# Fitting a nanobody to a Gcp-like protein

The nanobody in this series covers a surface of helices and neighbouring loops on a Gcp-like domain-containing protein from Caldibacillus debilis. That surface mixes hydrophobic, polar and charged side chains. Nothing here is measured in an experiment: both the structures and the effects on binding are computed.

Target sequence: MNILAIDTSTEIMGIGLINGEKVLGEYMTNIKRTHSVRVLAAVRELLDDCRVTLPEINKVVVTSGPGSYTGLRIGITIAKTLAWTMNIPLSGVSTLQVMAASGGKNFGGFIAPVIDARRGNIYSGLYRWNAAGKPEPVLEDRHVSAKEWAERLSRYSEQILFLGYDAAKHEQTFAEVLGERALFGSLTDHLIRPAELARLGMEAPDADVHSFTPSYLRLAEAEAKWREKNG

Starting nanobody: EVKLVESGGGLVQPGGSLRLSCAASGFGYKTFLSGWYRQTPGKQRDLVADITPNGDTDYGDSVKGRFTISRDNTKNTVYLQMNSLKPEDTAVYYCARFLLISGRIELYWGQGTQVTVSS

Predicted structure:
């Protein structure tokens, strides 16, 4: 079962291919130039290098957000077009969950991937590795101020590993509230691995290709706050 | 064989309009993405606009609100309506298509058409 993964949710562009037993290939860049032509060319190059044709792809997986508006639109549009044209399943996976899987392997505490949302705000969630080898949500993805998030996380005794290139922008805030429990990933821990996206999406529920849209979390934030108050 | 034939370029005054056309020929393919790109001397080709088979569009930041990409599937033709043209829009405009041919993604370019906006 060949699974093609596409991530353009941040400045990192990632294309991954797995066959259910191994990673066949990954193609990642972290530059400012992200266009539909470039993404499609990367897909073509990866498939050629892996000797896999488009009809041999069984599922497309894409990051659903959070992330940049333009970046999410590009990746989701291409993934929807592939799935629609090939009549194959499409699944979305949280960008934050893929970040946790990419840089948080074997960490015994909690993992908090961070994407900057400007003006002191972030997109984040809280994850822990489960017995099945996946990062499982402890707190749902949300849009929140970095200060409020740090205060929320202070209720836990566990160490918290912050991931994402944007985490550095909020490092002082997290360290002031959490002290020595705030850990920060190194250079390569911040990648968004498209092979991890493919792996997580392999078992994810199929999306409706026609109705699939990005998750921007601002509406999800209101719903999450309601759920925390009521149960 | 697939050919992309562009038309509609030319000289226009600032504030004017032009409509570019790109007709595709040939058989045995599905169109995956159609687009317009432009190139000024000494620079790389930049995205102007693209359109997917289901009608989703994207535009370069400098042309949003002024240019509109569209298509006519019965004529296998993609259009670029360019309004409120500026001297900065002067470039060679290329149409491009990503095609699914024999299980592969293939990129085809037109020959380019010159657009000149002179003050």
């Amino acid at each position: 079962m060949n699974i093609l993964a596409i991530d353009t949710s941040t400045e990192i562009m990632g294309i991954g291919l797995i066959n259910g037993e191994k990673v066949l290939g990954e193609y990642m860049t972290n530059i400012k130039r992200t266009h539909s032509v470039r993404v499609l060319a990367a897909v073509r190059e990866l498939l050629d290098d892996c000797r896999v044709t488009l009809p041999e792809i069984n599922k497309v997986v894409v990051t659903s957000g959070p992330g940049s508006y333009t970046g999410l639109r590009i990746g989701i549009t291409i993934a929807k077009t592939l799935a629609w044209t090939m009549n194959i399943p499409l699944s979305g996976v949280s960008t934050l969950q893929v970040m946790a899987a990419s840089g948080g392997k074997n960490f015994g505490g909690f993992i908090a991937p961070v994407i900057d949302a400007r003006r002191g705000n972030i997109y984040s969630g809280l994850y822990r590795w489960n017995a099945a080898g996946k990062p499982e949500p402890v707190l749902e993805d949300r849009h929140v101020s970095a200060k409020e998030w740090a205060e929320r996380l202070s209720r836990y005794s566990e160490q918290i590993l912050f991931l994402g290139y944007d985490a550095a922008k909020h490092e002082q805030t997290f360290a002031e509230v959490l002290g020595e429990r705030a850990l920060f990933g190194s250079l390569t821990d911040h990648l968004i691995r498209p092979a991890e996206l493919a792996r997580l999406g392999m078992e994810a529920p199929d999306a409706d290709v026609h109705s699939f849209t990005p998750s921007y979390l601002r509406l999800a934030e209101a719903e999450a706050k309601w759920r925390e108050k009521n149960g | 064989e697939v050919k992309l034939v562009e038309s509609g370029g030319g000289l226009v005054q600032p504030g004017g309009s032009l409509r570019l056309s790109c007709a595709a020929s040939g058989f045995g393919y599905k169109t995956f993405l159609s687009g317009w790109y432009r190139q000024t001397p000494g620079k790389q080709r930049d995205l102007v606009a693209d359109i997917t088979p289901n009608g989703d569009t994207d535009y370069g930041d400098s042309v949003k609100g002024r240019f509109t990409i569209s298509r006519d599937n019965t004529k296998n033709t993609v259009y670029l309506q360019m309004n409120s043209l500026k001297p900065e829009d002067t470039a060679v405009y290329y149409c491009a298509r990503f095609l699914l041919i024999s299980g592969r993604i293939e990129l085809y370019w037109g020959q380019g058409t010159q657009v000149t906006v002179s003050s």

Residues are numbered sequentially along each chain, not by an antibody scheme. Each variant is built from and compared with the template, the best design so far.

## Variant 1: P53N and R104E

Problem: Binder Pro53 in CDR2 rests against target Thr81, and Arg104 in CDR3 forms a salt bridge with target Asp48. What happens when they become asparagine and glutamate?

Solution: The variant is predicted to bind worse and is set aside. Its placement is too uncertain to assign contacts. Glutamate may repel Asp48, and losing proline may loosen CDR2, but the effects cannot be separated.

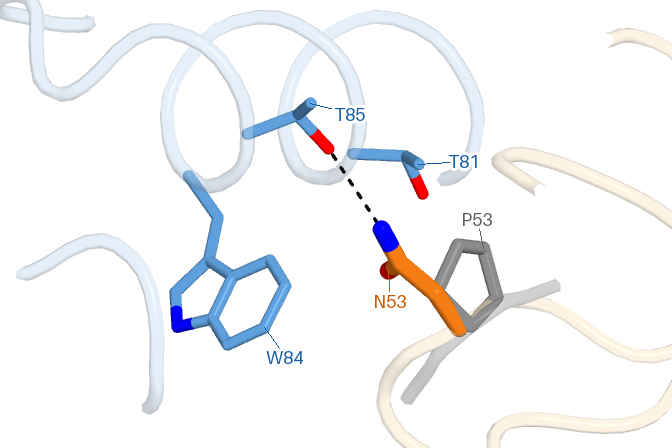
P53N is shown near target Thr81, Trp84 and Thr85, with the old side chain gray, the new one orange and target residues blue. Dashes in these pictures mark polar contacts in a single prediction; the text follows the consensus of the predictions, so the two can differ.

## Variant 2: L100Q

Problem: Binder Leu100 in CDR3 lies against target Leu54. How does polar glutamine fare in its place?

Solution: Predicted binding is about the same, so the template stays. Glutamine still meets Leu54, perhaps through the carbons of its side chain, while binder Leu47 loses contact with target His35.

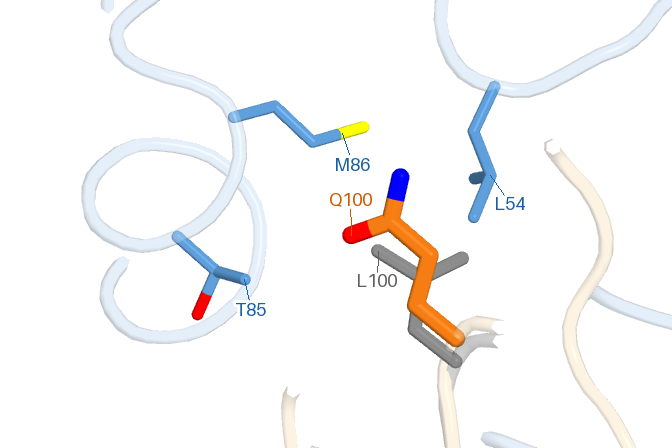
L100Q is shown with target Leu54, Thr85 and Met86.

## Variant 3: E106R

Problem: Binder Glu106 in CDR3 has no lasting contact with the target. What does reversing its charge with arginine do?

Solution: The variant is predicted to bind about as well and is not kept. Arginine also finds no steady partner, which may explain the tolerance. Elsewhere, binder Asp61 gains a salt bridge to target Arg33.

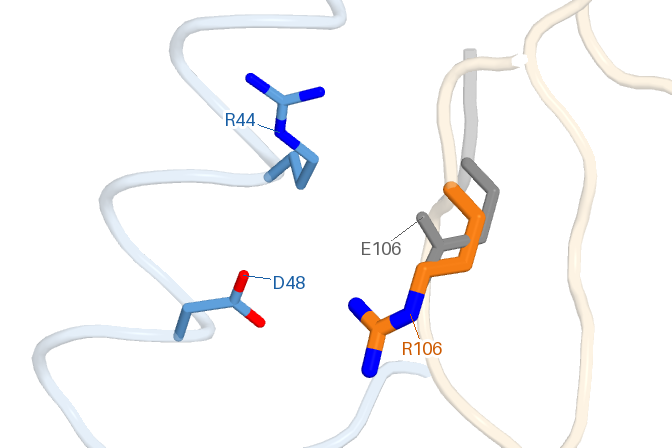
E106R is shown with target Arg44 and Asp48.

## Variant 4: F32T and F98M

Problem: Binder Phe32 in CDR1 touches target Leu40, Thr81, Leu82 and Thr85, while Phe98 in CDR3 covers target Val37, Leu40 and Ala41. What follows from replacing them with threonine and methionine?

Solution: This pair is predicted to bind worse, and the template stands. Of those partners, Thr32 keeps only Thr85 and Met98 only Leu40. The nanobody shifts: its Trp109 meets target Val37, but its Leu33 leaves target Ser36 and Leu40, and its Leu47 leaves target His35. Reduced hydrophobic coverage is a likely cause, though neither replacement can be singled out.

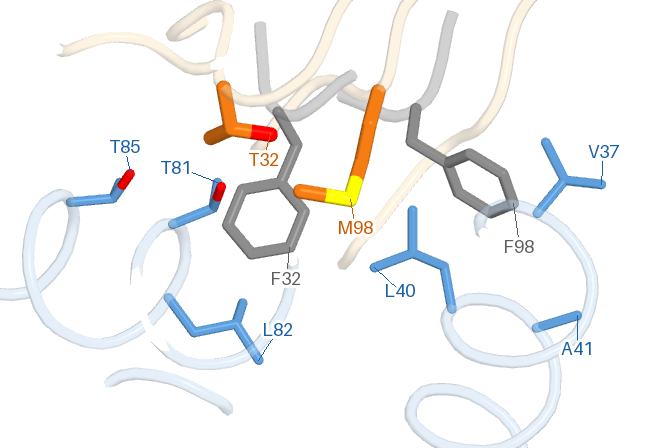
F32T and F98M are shown with target Val37, Leu40, Ala41, Thr81, Leu82 and Thr85.

## Variant 5: D58E

Problem: Binder Asp58 in CDR2 makes a salt bridge with target Arg73. Glutamate carries the same charge one carbon farther out. How does it compare?

Solution: With glutamate, the nanobody is predicted to bind better and becomes the template. In place of the salt bridge, Glu58 hydrogen-bonds to the side chain and backbone of target Ser36 and leans on Ile74. The added length probably brings the carboxylate within reach of these partners.

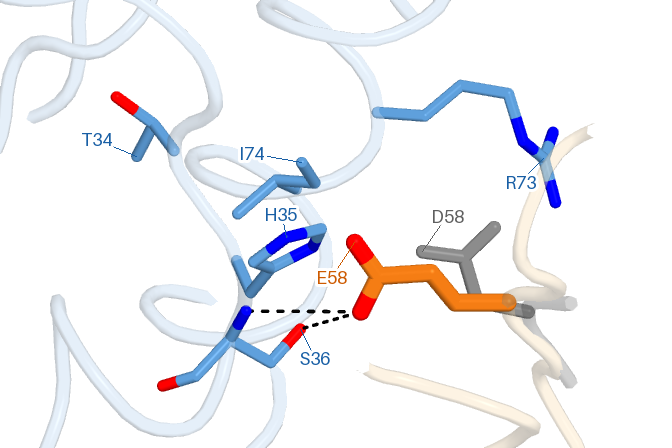
D58E is shown with target His35, Ser36, Arg73 and Ile74.

## Variant 6: F32L

Problem: In this template, binder Phe32 sits against target Leu54, Leu82 and Thr85. What is the effect of leucine, smaller but still hydrophobic?

Solution: The variant is predicted to bind better, and F32L is carried forward. Leu32 retains Leu82 and Thr85, and binder Lys30 now also touches Thr85. The more compact side chain may let CDR1 settle more comfortably against the helix.

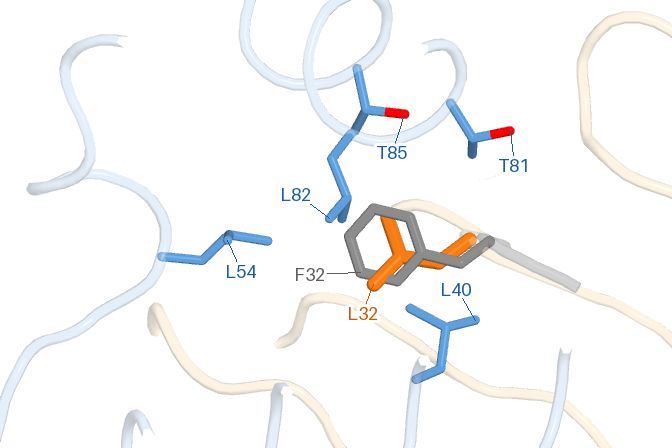
F32L is shown with target Leu40, Leu54, Leu82 and Thr85.

## Variant 7: E58Q

Problem: Binder Glu58 now hydrogen-bonds to target His35 and Ser36, including the serine's backbone, and lies against His35 and Ile74. How does glutamine, similar in shape but uncharged, perform?

Solution: It is predicted to bind worse, so glutamate remains. Gln58 keeps only the packing against His35. Together with D58E, this suggests that the hydrogen bonds depend on both reach and a carboxylate.

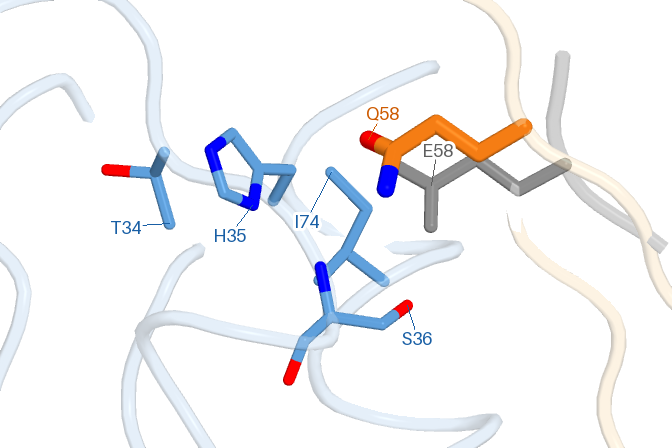
E58Q is shown with target Thr34, His35, Ser36 and Ile74.

## Variant 8: F98L

Problem: The ring of binder Phe98 spans target Val37, Leu40 and Ala41. What does leucine do here?

Solution: The leucine variant is predicted to bind worse and is dropped. It touches Val37 and Leu40 but not Ala41, so the smaller side chain may cover this patch less fully, at a cost in this template.

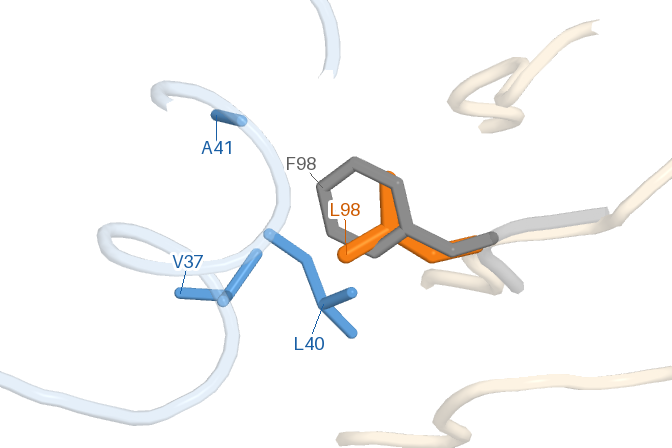
F98L is shown with target Val37, Leu40 and Ala41.

## Variant 9: N54L and S102R

Problem: Neither binder Asn54 in CDR2 nor Ser102 in CDR3 touches the target consistently. What happens when they become leucine and arginine?

Solution: Predicted to bind better, this variant takes over as the template. The binder's new Leu54 rests on target Lys80 and Trp84, and its Lys30 gains a hydrogen bond to the backbone of target Thr85. Arg102 has no stable partner. Hydrophobic contact with the tryptophan ring and the lysine's carbon chain is a plausible reason, but neither replacement is tested alone.

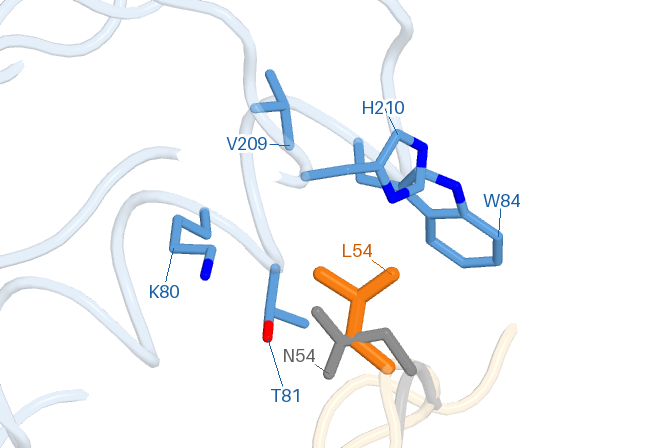
N54L is shown with target Lys80, Thr81, Trp84, Val209 and His210.

## Variant 10: F98L and R104K

Problem: Binder Phe98 still covers target Val37, Leu40 and Ala41, and binder Arg104 pairs with target Asp48. How do leucine and lysine fare together?

Solution: Predicted binding hardly changes, and neither is adopted. Leu98 misses Ala41 and Lys104 only grazes Asp48. Binder Leu32, however, gains contact with target Leu40, which may offset the losses.

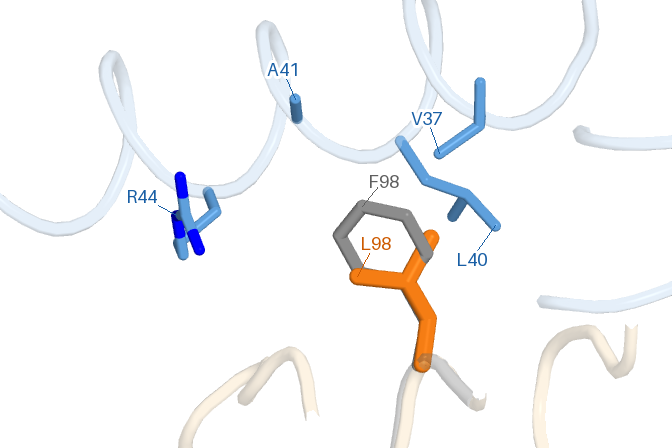
F98L is shown with target Val37, Leu40, Ala41 and Arg44.

## Variant 11: L32H and L33K

Problem: In CDR1, binder Leu32 meets target Leu82 and Thr85, and binder Leu33 meets target Ser36, Val37 and Leu40. What comes of replacing them with histidine and lysine?

Solution: The result is predicted to bind far worse, so both leucines stay. No reliable arrangement of the complex emerges. Burying polar or charged groups against a largely hydrophobic surface is probably costly, though each replacement's share is unknown.

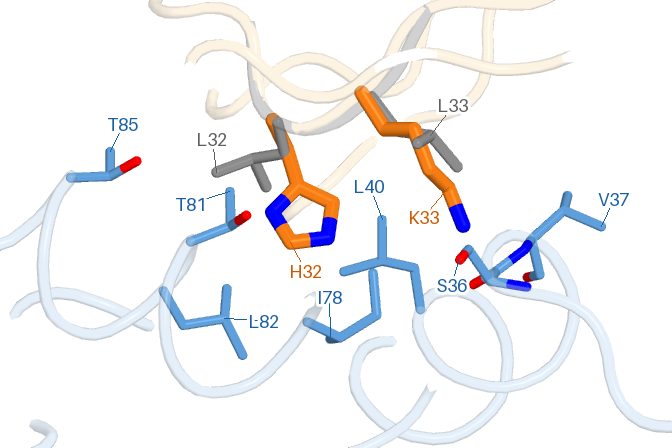
L32H and L33K are laid onto the template's pose, near target Ser36, Val37, Leu40, Leu82 and Thr85.

## Variant 12: L32Y and D50T

Problem: Binder Leu32 contacts target Leu82 and Thr85, while Asp50 in CDR2 just brushes target Ser36 and Val37. What do tyrosine and threonine do in their places?

Solution: This variant is predicted to bind far worse and is discarded. Tyr32 touches target Leu54, Leu82 and Thr85, and Thr50 has no persistent contact. Binder Leu33 loses target Val37, binder Glu58 loses its hydrogen bond to target His35, and binder Arg104 comes close to the similarly charged target Arg44. These scattered changes suggest a disturbed fit, which either replacement could cause.

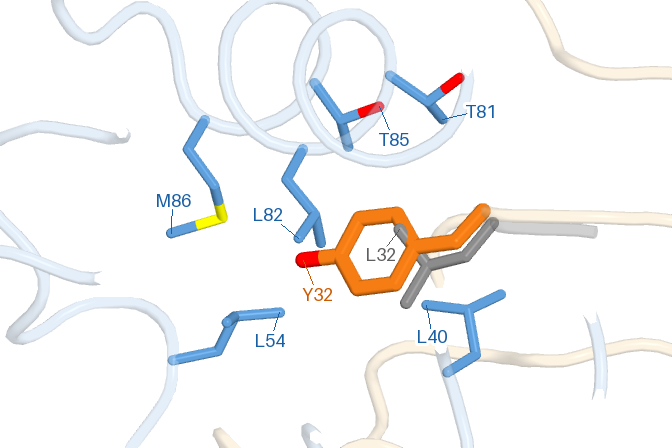
L32Y is shown with target Leu40, Leu54, Leu82 and Thr85.

## Variant 13: F98L

Problem: Binder Phe98 lies over target Val37, Leu40 and Ala41. How does leucine alone fare now that the template carries N54L and S102R?

Solution: This time it is predicted to bind about equally well, and the template keeps phenylalanine. Ala41 is again lost, but binder Leu32 reaches target Leu40, as in variant 10 and unlike variant 8. That compensation may explain why one replacement has different outcomes in different templates.

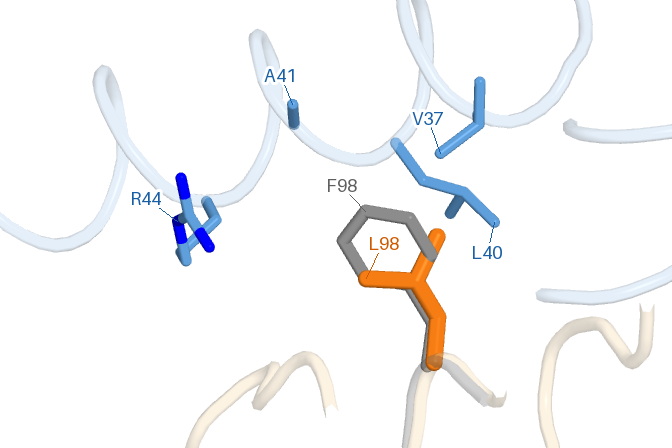
F98L is shown with target Val37, Leu40, Ala41 and Arg44.

## Variant 14: D56S

Problem: Binder Asp56 in CDR2 sits against target Thr77. What is the effect of small, neutral serine?

Solution: Predicted binding stays level, and the template is unchanged. Serine keeps the contact, and binder Thr52 also touches Thr77, so the negative charge appears dispensable.

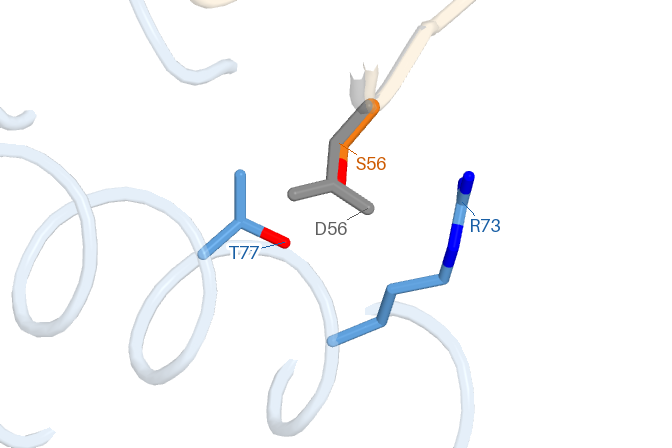
D56S is shown with target Arg73 and Thr77.

## Variant 15: L100P

Problem: Binder Leu100 leans on target Leu54. What happens with proline at this point in CDR3?

Solution: With proline, the nanobody is predicted to bind worse, so leucine is retained. Pro100 scarcely reaches target Leu54, and binder Lys30 loses its hydrogen bond to target Thr85. Since glutamine is tolerated in an earlier template, proline's short reach or constrained backbone is the likely difficulty.

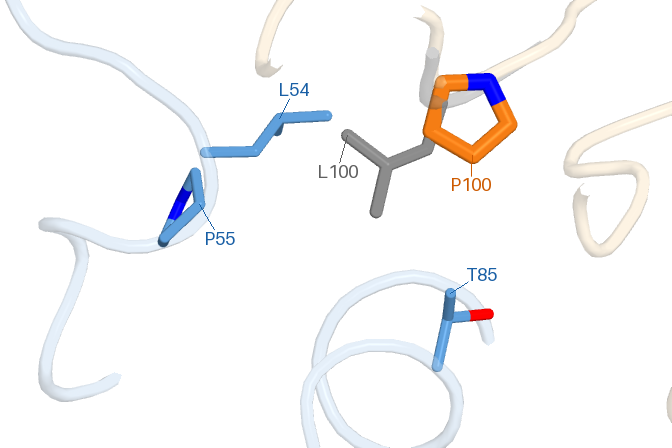
L100P is shown with target Leu54, Pro55 and Thr85.

## Variant 16: K30R

Problem: Binder Lys30 in CDR1 lies along target Thr85 and hydrogen-bonds to its backbone. How does arginine compare?

Solution: The two are predicted to bind similarly, and lysine stays. Arg30 touches Thr85 without the hydrogen bond, which suggests that this bond contributes little.

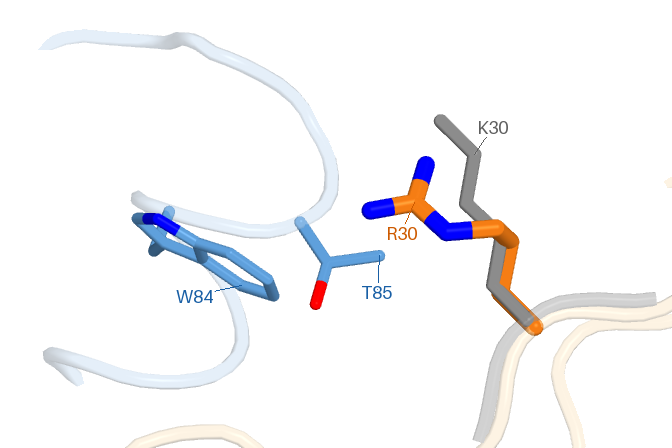
K30R is shown with target Trp84 and Thr85.

## What the predictions favor

The best design overall is variant 9, which carries F32L, N54L, D58E and S102R. It is predicted to bind far better than the starting nanobody, and its interface is modelled with confidence.

Final sequence: EVKLVESGGGLVQPGGSLRLSCAASGFGYKTLLSGWYRQTPGKQRDLVADITPLGDTEYGDSVKGRFTISRDNTKNTVYLQMNSLKPEDTAVYYCARFLLIRGRIELYWGQGTQVTVSS

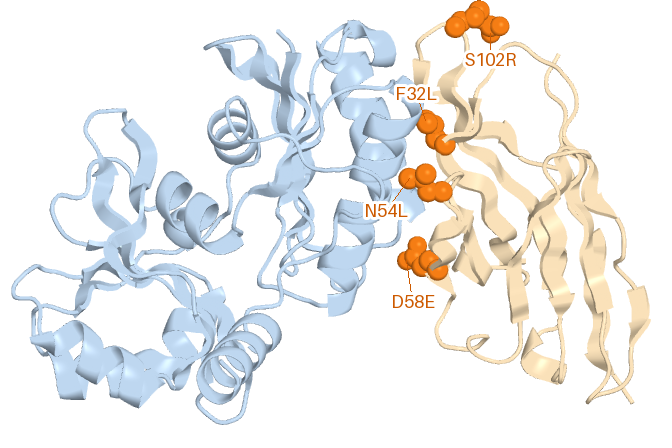
The whole final complex is shown with the target pale blue, the binder pale orange and side chains that differ from the start as orange spheres.

The predictions favor a hydrophobic centre, with binder Leu33 and Phe98 over target Val37 and Leu40, and binder Leu32 against target Leu82 and Thr85. Leucine is preferred to phenylalanine at binder position 32. At 98 phenylalanine is safer, since leucine matches it in only one of two templates. Binder Pro53 and Leu54 extend the packing to target Trp84, though the leucine's benefit is seen only alongside S102R.

Among polar contacts, the clearest preference is for glutamate at binder position 58, hydrogen-bonded to target His35 and Ser36. In CDR3, Leu100, Ile105 and the backbone of Gly103 gather around target Leu54, while Arg104 pairs with target Asp48. Binder positions 30, 56 and 106 accept the replacements tried.

The predictions argue against shortening or neutralizing binder Glu58 and against proline at 100. On the weaker evidence of paired replacements, they also discourage polar or charged side chains at binder positions 32 and 33, L32Y with D50T, and P53N with R104E.